Shaping a minibinder against a Uma2 family endonuclease

The starting design was a 65-residue minibinder that laid a helix and an extended loop against a Uma2 family endonuclease from Cytophagales. All structures and binding effects described here were computed, not measured in a laboratory.

Target: METLVTSLSDYELERGKPMPSTVHAFIQGNLVYELKDRYRKEFTILPEINLNLPGGRPTVPDLAVYSRFEVDVRHDIIYRTDAPLITIEILSPRQNLQDLIEKTDQYFAAGVQSCWIVIPGLKAIAVYHQPGTYDFFTEASALKDRNLPIELPVSTVFG

Starting binder: QALAISEGGFTLSPDANDEELDKAVDQLVKYIQKEDGETEEEAKKRVRKILKTFLEAQRAAQAKQ

A model of the two together, with the target as the first chain:
């Protein structure tokens, strides 16, 4: 691969994430809202959290779902080293879907229990419940995570 | 089985063959909203390409292990 130096491309590579888009941001906001509205007593929802999980490269999933904990604003943490229960990735226009799928293997190896891939072009969500195996949910259905007590109408993610 | 259909969705494993992939495409297209101006055939092609990407990525990941 020939290395090309552009300010935007280099910035994205250094962050390990693509540039966000309006669609990506809209869906991310919906997911944060719907998950918190339904589950904030049981889970802590962290968008854009830096993960430095054992055995993998640093990553920044669009959302991470943890068992509920109280955030201590006096003792902030920039890089979390403990695996979330769920990682959620929203496919963006410049992102390669295959790379996102391969990232799920890293998350599972680090102890993540479920990995969600949101595909805006299909208004659908793939929910990996183990490496290599997923349930695929459409806008007409409710997402049900096999590993965790989380359910969502898929339409609320895209609407 | 490499394809299991459930209420509101389906499960597809990396061992799925072309016939199972085509059944999964039909299942997904049945419930998906088409994009503006997209024919049924175009929707099936789009869905098939995405599902095949999932299969190929998982096959590649398994081959590394």
């Amino acid at each position: 691969m020939e290395t090309l130096v552009t300010s935007l491309s280099d910035y994205e590579l250094e962050r390990g994430k693509p540039m966000p888009s309006t669609v990506h941001a809209f869906i991310q906001g919906n997911l944060v809202y719907e998950l918190k509205d339904r589950y904030r007593k049981e889970f802590t929802i962290l968008p854009e959290i830096n993960l430095n999980l054992p055995g993998g490269r640093p990553t920044v999933p669009d959302l991470a779902v943890y068992s509920r904990f109280e955030v201590d604003v006096r003792h902030d943490i920039i890089y979390r080293t403990d695996a979330p229960l769920i990682t959620i990735e929203i496919l963006s226009p410049r992102q390669n879907l295959q790379d996102l799928i391969e990232k799920t293997d890293q998350y599972f190896a680090a102890g993540v229990q479920s990995c969600w891939i949101v595909i805006p072009g299909l208004k659908a969500i793939a929910v990996y419940h183990q490496p290599g195996t997923y349930d695929f949910f459409t806008e007409a259905s409710a997402l049900k995570d096999r590993n965790l007590p989380i359910e969502l109408p898929v339409s609320t993610v895209f609407g | 089985q490499a394809l299991a259909i459930s209420e509101g969705g389906f499960t597809l494993s990396p061992d799925a063959n072309d016939e199972e992939l085509d059944k999964a495409v039909d299942q997904l297209v049945k419930y998906i909203q088409k994009e503006d101006g997209e024919t049924e055939e175009e929707a099936k092609k789009r869905v098939r390409k995405i599902l095949k990407t999932f299969l190929e990525a998982q096959r590649a990941a398994q081959a590394k292990q």

The binder's loop ran beside a target strand, with binder F10 making a backbone hydrogen bond to target F136. From its second helix, F54 reached among target L97, I101, I119, A126, Y128, Y134 and F136, while Q58 hydrogen-bonded to target Y128. Each variant was made by substitutions in the incumbent, the best binder so far. Residues numbered above 65 always belong to the target.

The binder with L12Y+F54Y was predicted to bind far less avidly than the starting design. L12 had rested against target Y134, and F54 had sat in a largely hydrophobic pocket. No reliable pose emerged, but burying tyrosine's hydroxyl there may have been costly.

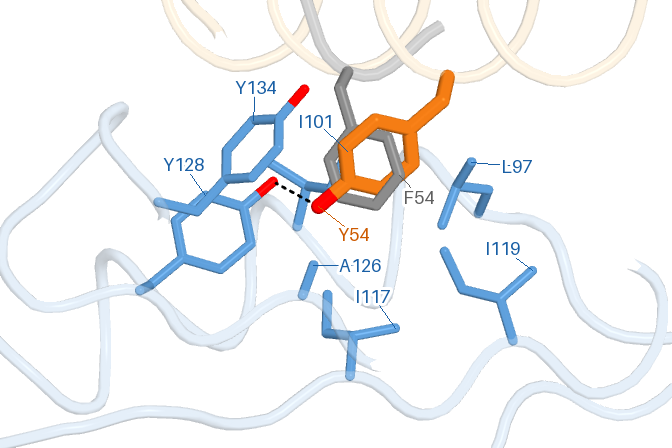
F54Y among target L97, I101, Y128 and Y134, with the old side chain gray, the new one orange and target residues blue. Dashes in these pictures mark polar contacts in a single prediction; the text counts only contacts that most of the models share.

The I32T+E35Q+Q58L variant was expected to be less able to bind. It could not be placed with confidence. Leucine cannot make Q58's hydrogen bond to target Y128, and threonine offers target L122 less hydrophobic surface than I32 did, so either could have contributed.

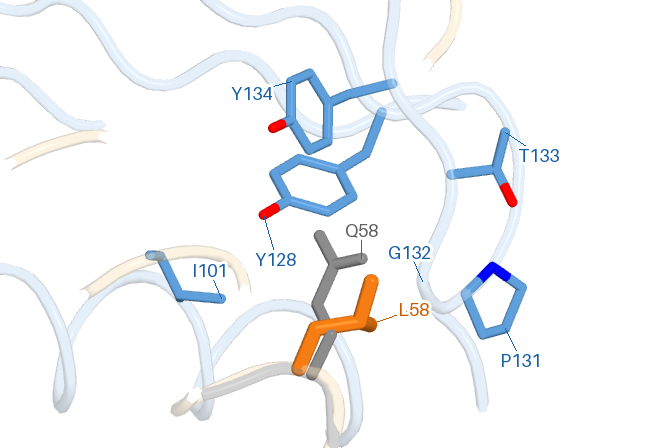
Q58L laid onto the earlier pose, near target Y128, G132 and Y134.

The binder bearing L12Q+Y31L+F54Y fell far short of the incumbent in the predictions. Its position was uncertain. Besides putting tyrosine in the pocket again, it replaced the side chains that had met target Y134, T138 and A140, so the blame could not be assigned.

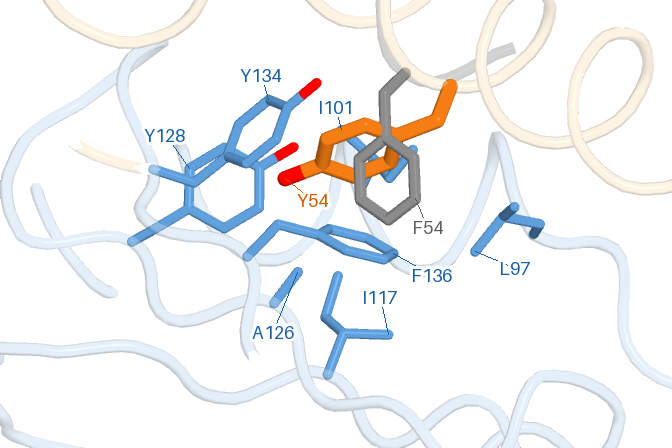
F54Y with target L97, I101, Y128 and F136.

With E35D+Q58I, the binder was modelled as binding less avidly. No dependable pose was found. E35 had made no lasting target contact, leaving the loss of Q58's hydrogen-bonding amide as the likelier cause.

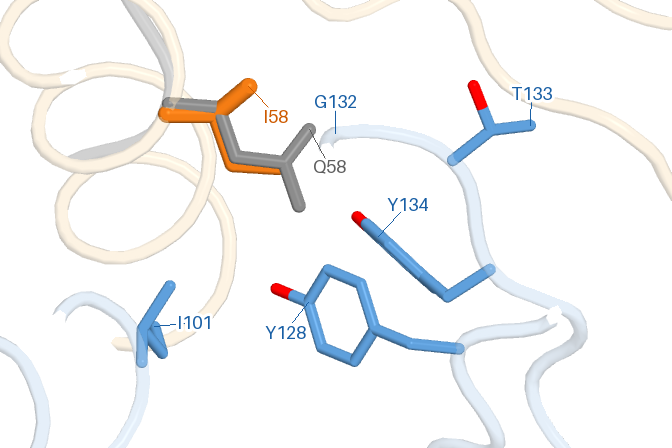
Q58I laid onto the earlier pose, beside target I101, Y128 and Y134.

E35M+F54V was predicted to leave the binder much less able to bind. The geometry was unresolved, but valine is probably too short to fill the space that phenylalanine's ring had occupied.

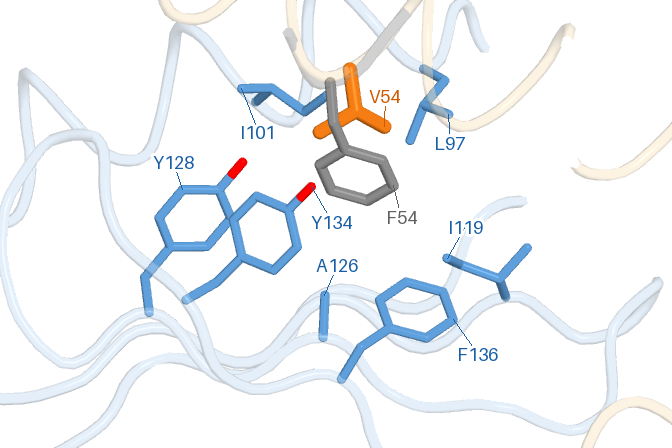
F54V laid onto the earlier pose, among target L97, I119, Y128 and F136.

The binder bearing G8L+L51F performed about like the incumbent in the calculations and was not kept. Position 8 traded a backbone hydrogen bond to target S141 for packing against K144. F51 retained target F136 and added L122, while binder T11 gained a hydrogen bond to the Y134 backbone. Gains and losses may have cancelled.

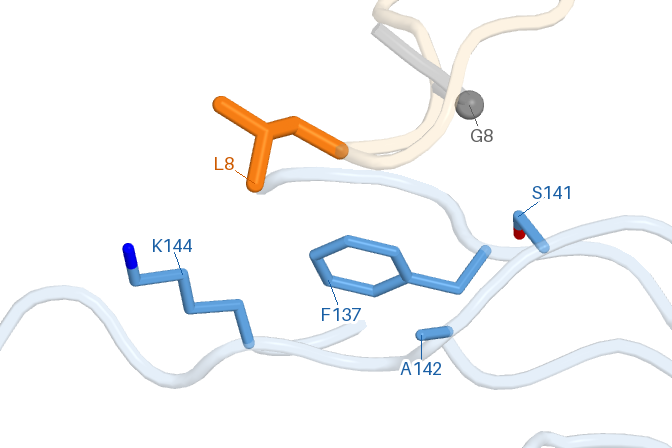
G8L near target S141 and K144.

The binder with Y31R+E35R+F54V was expected to bind far less avidly. It had no convincing placement. Shrinking F54 was again a suspect, though arginine also replaced the ring that had lain against target T138 and A140.

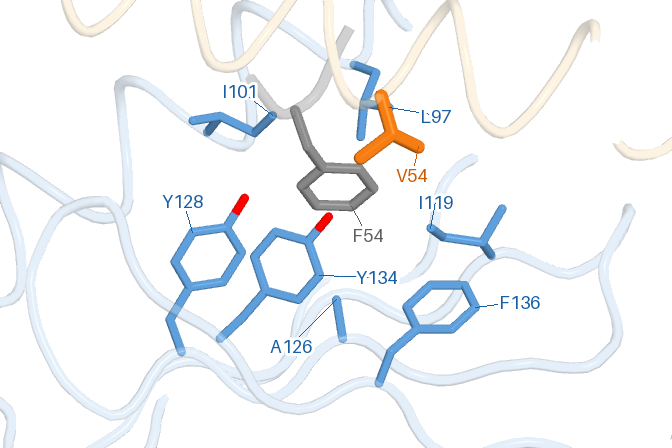
F54V with target I101, I119, Y134 and F136.

R46Y+L51R was computed to leave the binder far less able to bind. R46 had hydrogen-bonded to the backbone of target G121, and L51 had touched F136. The new contacts were uncertain, but losing that bond and putting a charge in a hydrophobic patch could both have hurt.

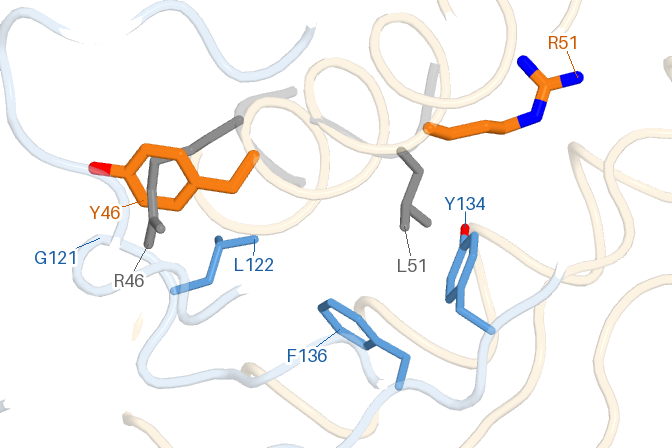
R46Y+L51R near target G121, L122 and F136.

The I50R+F54Y variant underperformed the incumbent in the predictions. I50 had leaned on target I119 and L122, unpromising neighbors for a charge. With no trustworthy pose, it was unclear why the setback was milder than in the earlier F54Y variants.

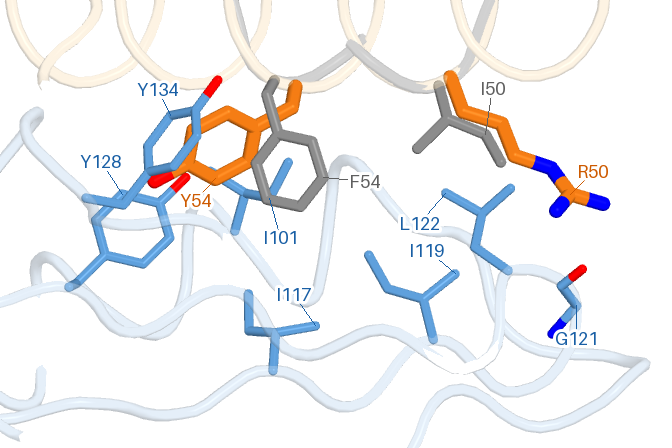
I50R+F54Y laid onto the earlier pose, near target I119, L122 and Y128.

The binder with D15G+Y31P was predicted to bind more avidly and became the incumbent. P31 met target E139 and A140, where tyrosine had met T138 and A140, and binder F54 lost contact with A126. Position 15 had no steady contact before or after. Glycine and proline both alter backbone preferences, so the benefit may have come from loop shape.

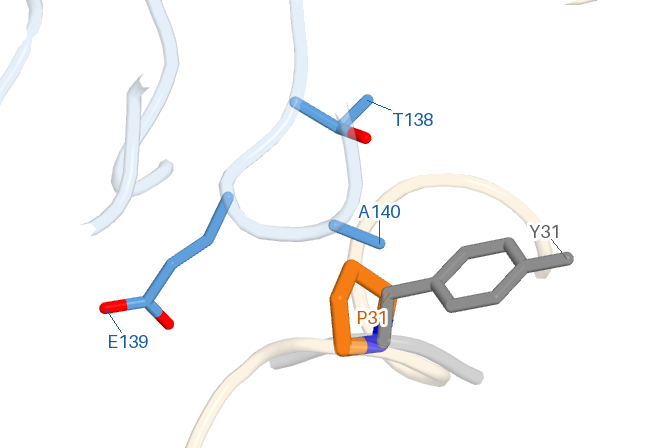
Y31P beside target T138, E139 and A140, with the old binder laid onto the new pose.

L12K+L28F was expected to leave this new incumbent less able to bind. F28 moved from target L122 to F136 and T138, and other contacts formed, but binder P31 lost E139. Position 12 also lost its backbone hydrogen bond to target Y134, which perhaps outweighed the added packing.

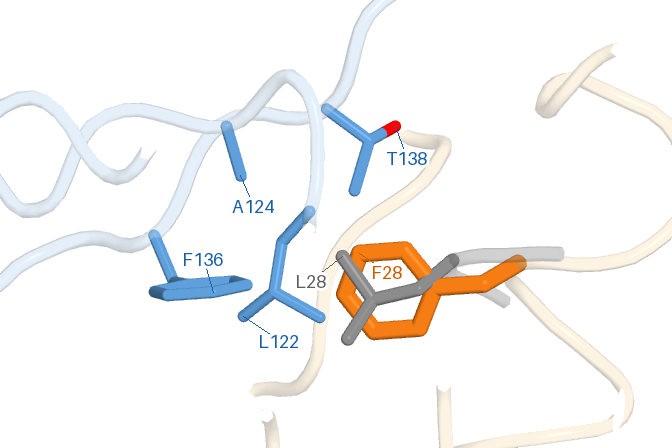
L28F near target L122, F136 and T138.

The binder bearing I5L+K49A+A61V outperformed the incumbent in the calculations and replaced it. A61 had touched only target I101, whereas the larger valine also reached Q98 and E102, and binder F54 regained A126. Positions 5 and 49 had no steady target contact, so fuller packing on the target helix was a plausible explanation, although A61V was never tested alone.

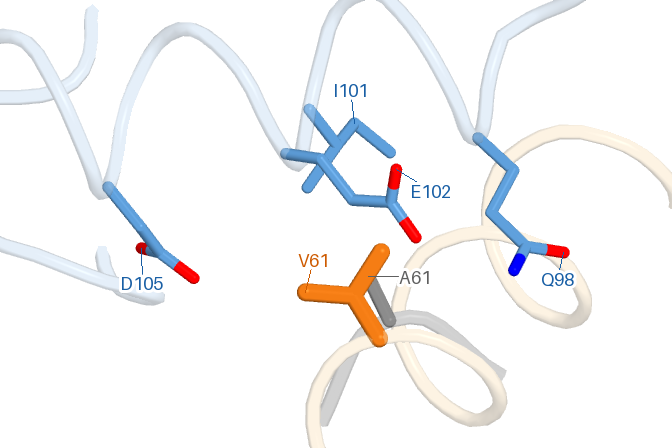
A61V facing target Q98, I101, E102 and D105.

With A60N+V61T, the binder was modelled as binding less avidly. N60 turned a glancing contact with target Q98 into a hydrogen bond, but T61 lost Q98 and binder F54 lost Y128. Threonine resembles valine in shape, hinting that a nonpolar side chain suited position 61 better.

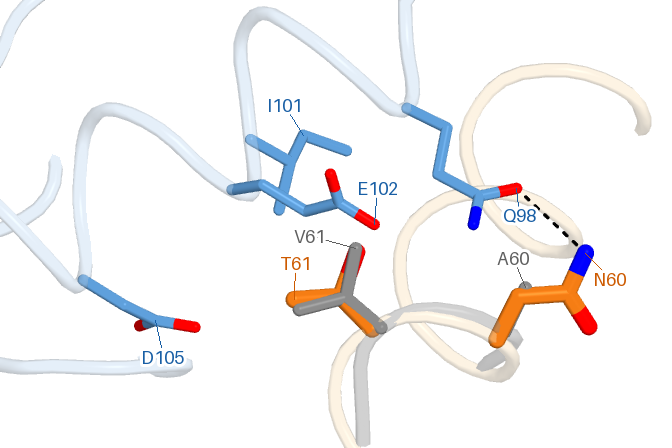
A60N+V61T beside target Q98, I101 and E102.

The P14S+I32K+F54V variant was predicted to be far less able to bind. Of the whole pocket, V54 reached only target L97, supporting the idea that valine was too small. K32 merely grazed target K123, where isoleucine had packed, and S14 lost proline's faint contact with Y134.

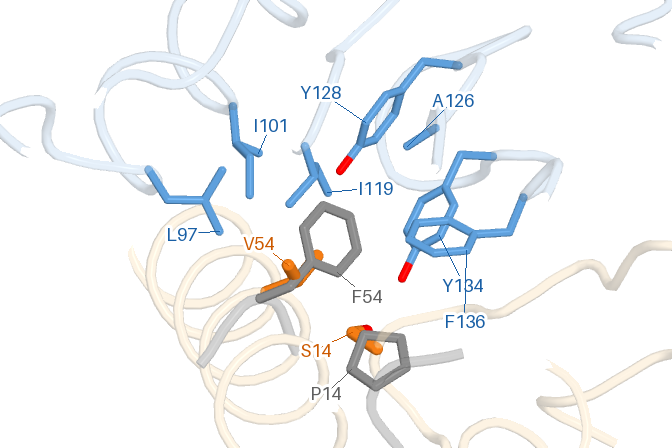
P14S+F54V with target L97, I101, Y128 and Y134.

The binder bearing G8Q+T53W trailed the incumbent in the predictions. Tryptophan lay against target L91 and L97, where threonine had only brushed L97. However, position 8 lost its backbone bond to target S141 and binder F54 lost I101, so the added bulk may have disturbed the neighboring fit.

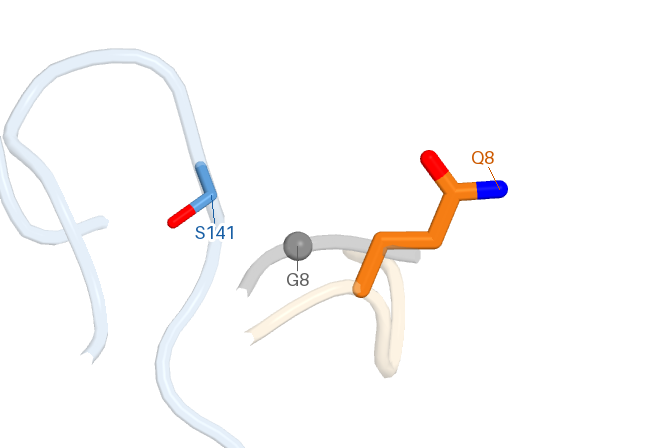
G8Q next to target S141.

The binder with F10L+V47T was expected to bind much less avidly. L10 still touched target F136 but lost the backbone hydrogen bond to it and the contact with T138. The more polar T47 scarcely reached target L122, which valine had packed against. Binder G8, T11 and L28 lost contacts too, suggesting a general loosening.

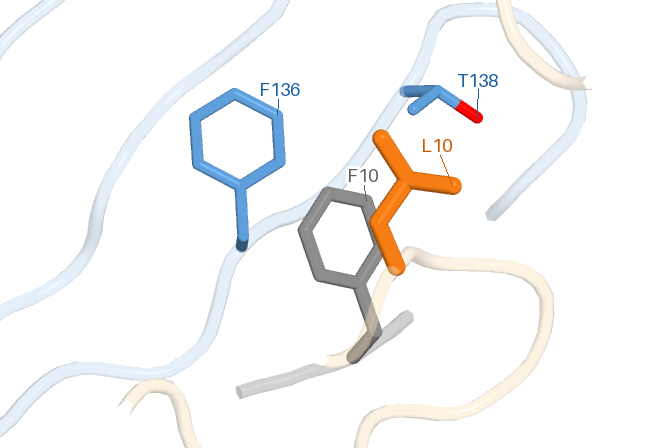
F10L beside target F136 and T138.

L12T+V61E was computed to leave the binder far less able to bind. E61 gave up valine's packing and sat near target D105, where like charges probably repelled. T12 touched target Y134 without the former backbone bond. The pose shifted, and binder P31 came away from E139 and A140.

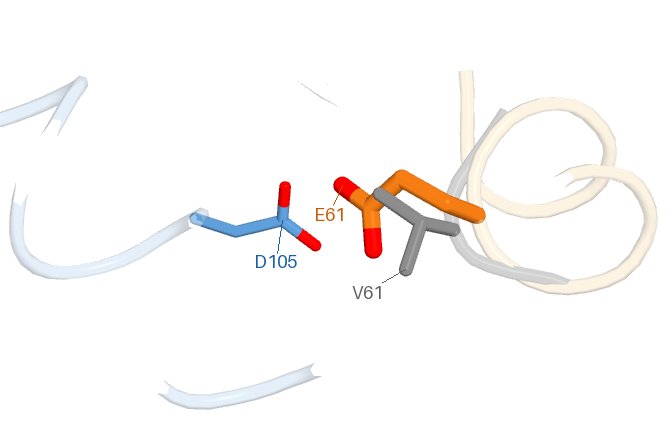
V61E near target D105, with the old binder laid onto the new pose.

The binder bearing T11N+L28V outperformed the incumbent in the predictions and was kept. N11 exchanged threonine's packing against target D135 for a hydrogen bond to the Y134 backbone. V28 stayed on target L122, while binder L12 gained F136 and L51 gained L122. Together, the new bond and the smaller side chain may have allowed a closer fit.

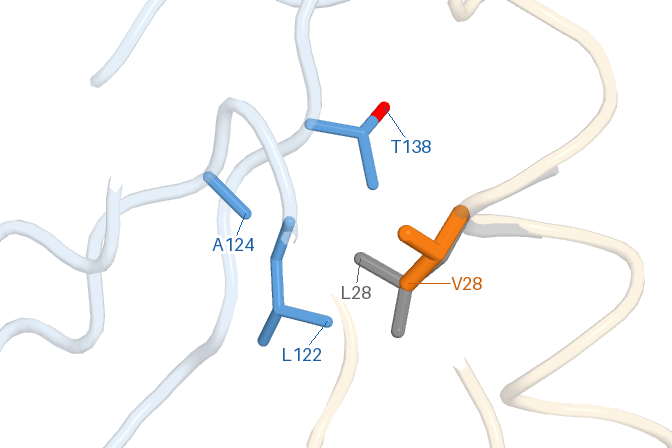
L28V near target L122, A124 and T138.

That variant was the best overall, carrying I5L+T11N+D15G+L28V+Y31P+K49A+A61V. It was predicted to bind far better than the starting design, with a confidently modelled interface.

Final binder: QALALSEGGFNLSPGANDEELDKAVDQVVKPIQKEDGETEEEAKKRVRAILKTFLEAQRAVQAKQ

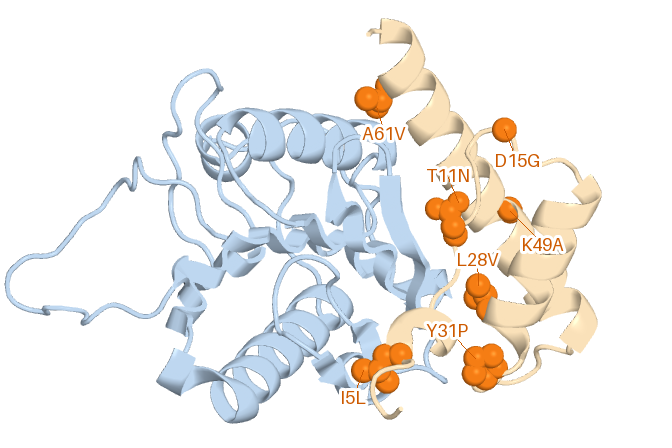
The final complex, with the target pale blue, the binder pale orange and side chains that differ from the start as orange spheres.

Against this target, the predictions favored phenylalanine at binder position 54, filling the hydrophobic pocket, with Q58 hydrogen-bonding to target Y128. They favored a loop of F10, N11 and L12 bonded to the backbone of target Y134 and F136, nonpolar side chains at 28, 47, 50 and 51 around target L122, and valine at 61 against the target helix. The best design also kept R46 bonded to target G121 and placed proline at 31. Because substitutions came in groups, these individual preferences remain inferences. The changes to avoid appeared to be shrinking F54 or giving it a hydroxyl, making position 58 aliphatic, putting charge at 50 or 51, placing an acid near target D105, and trading the loop's backbone bonds to Y134 and F136 for packing elsewhere.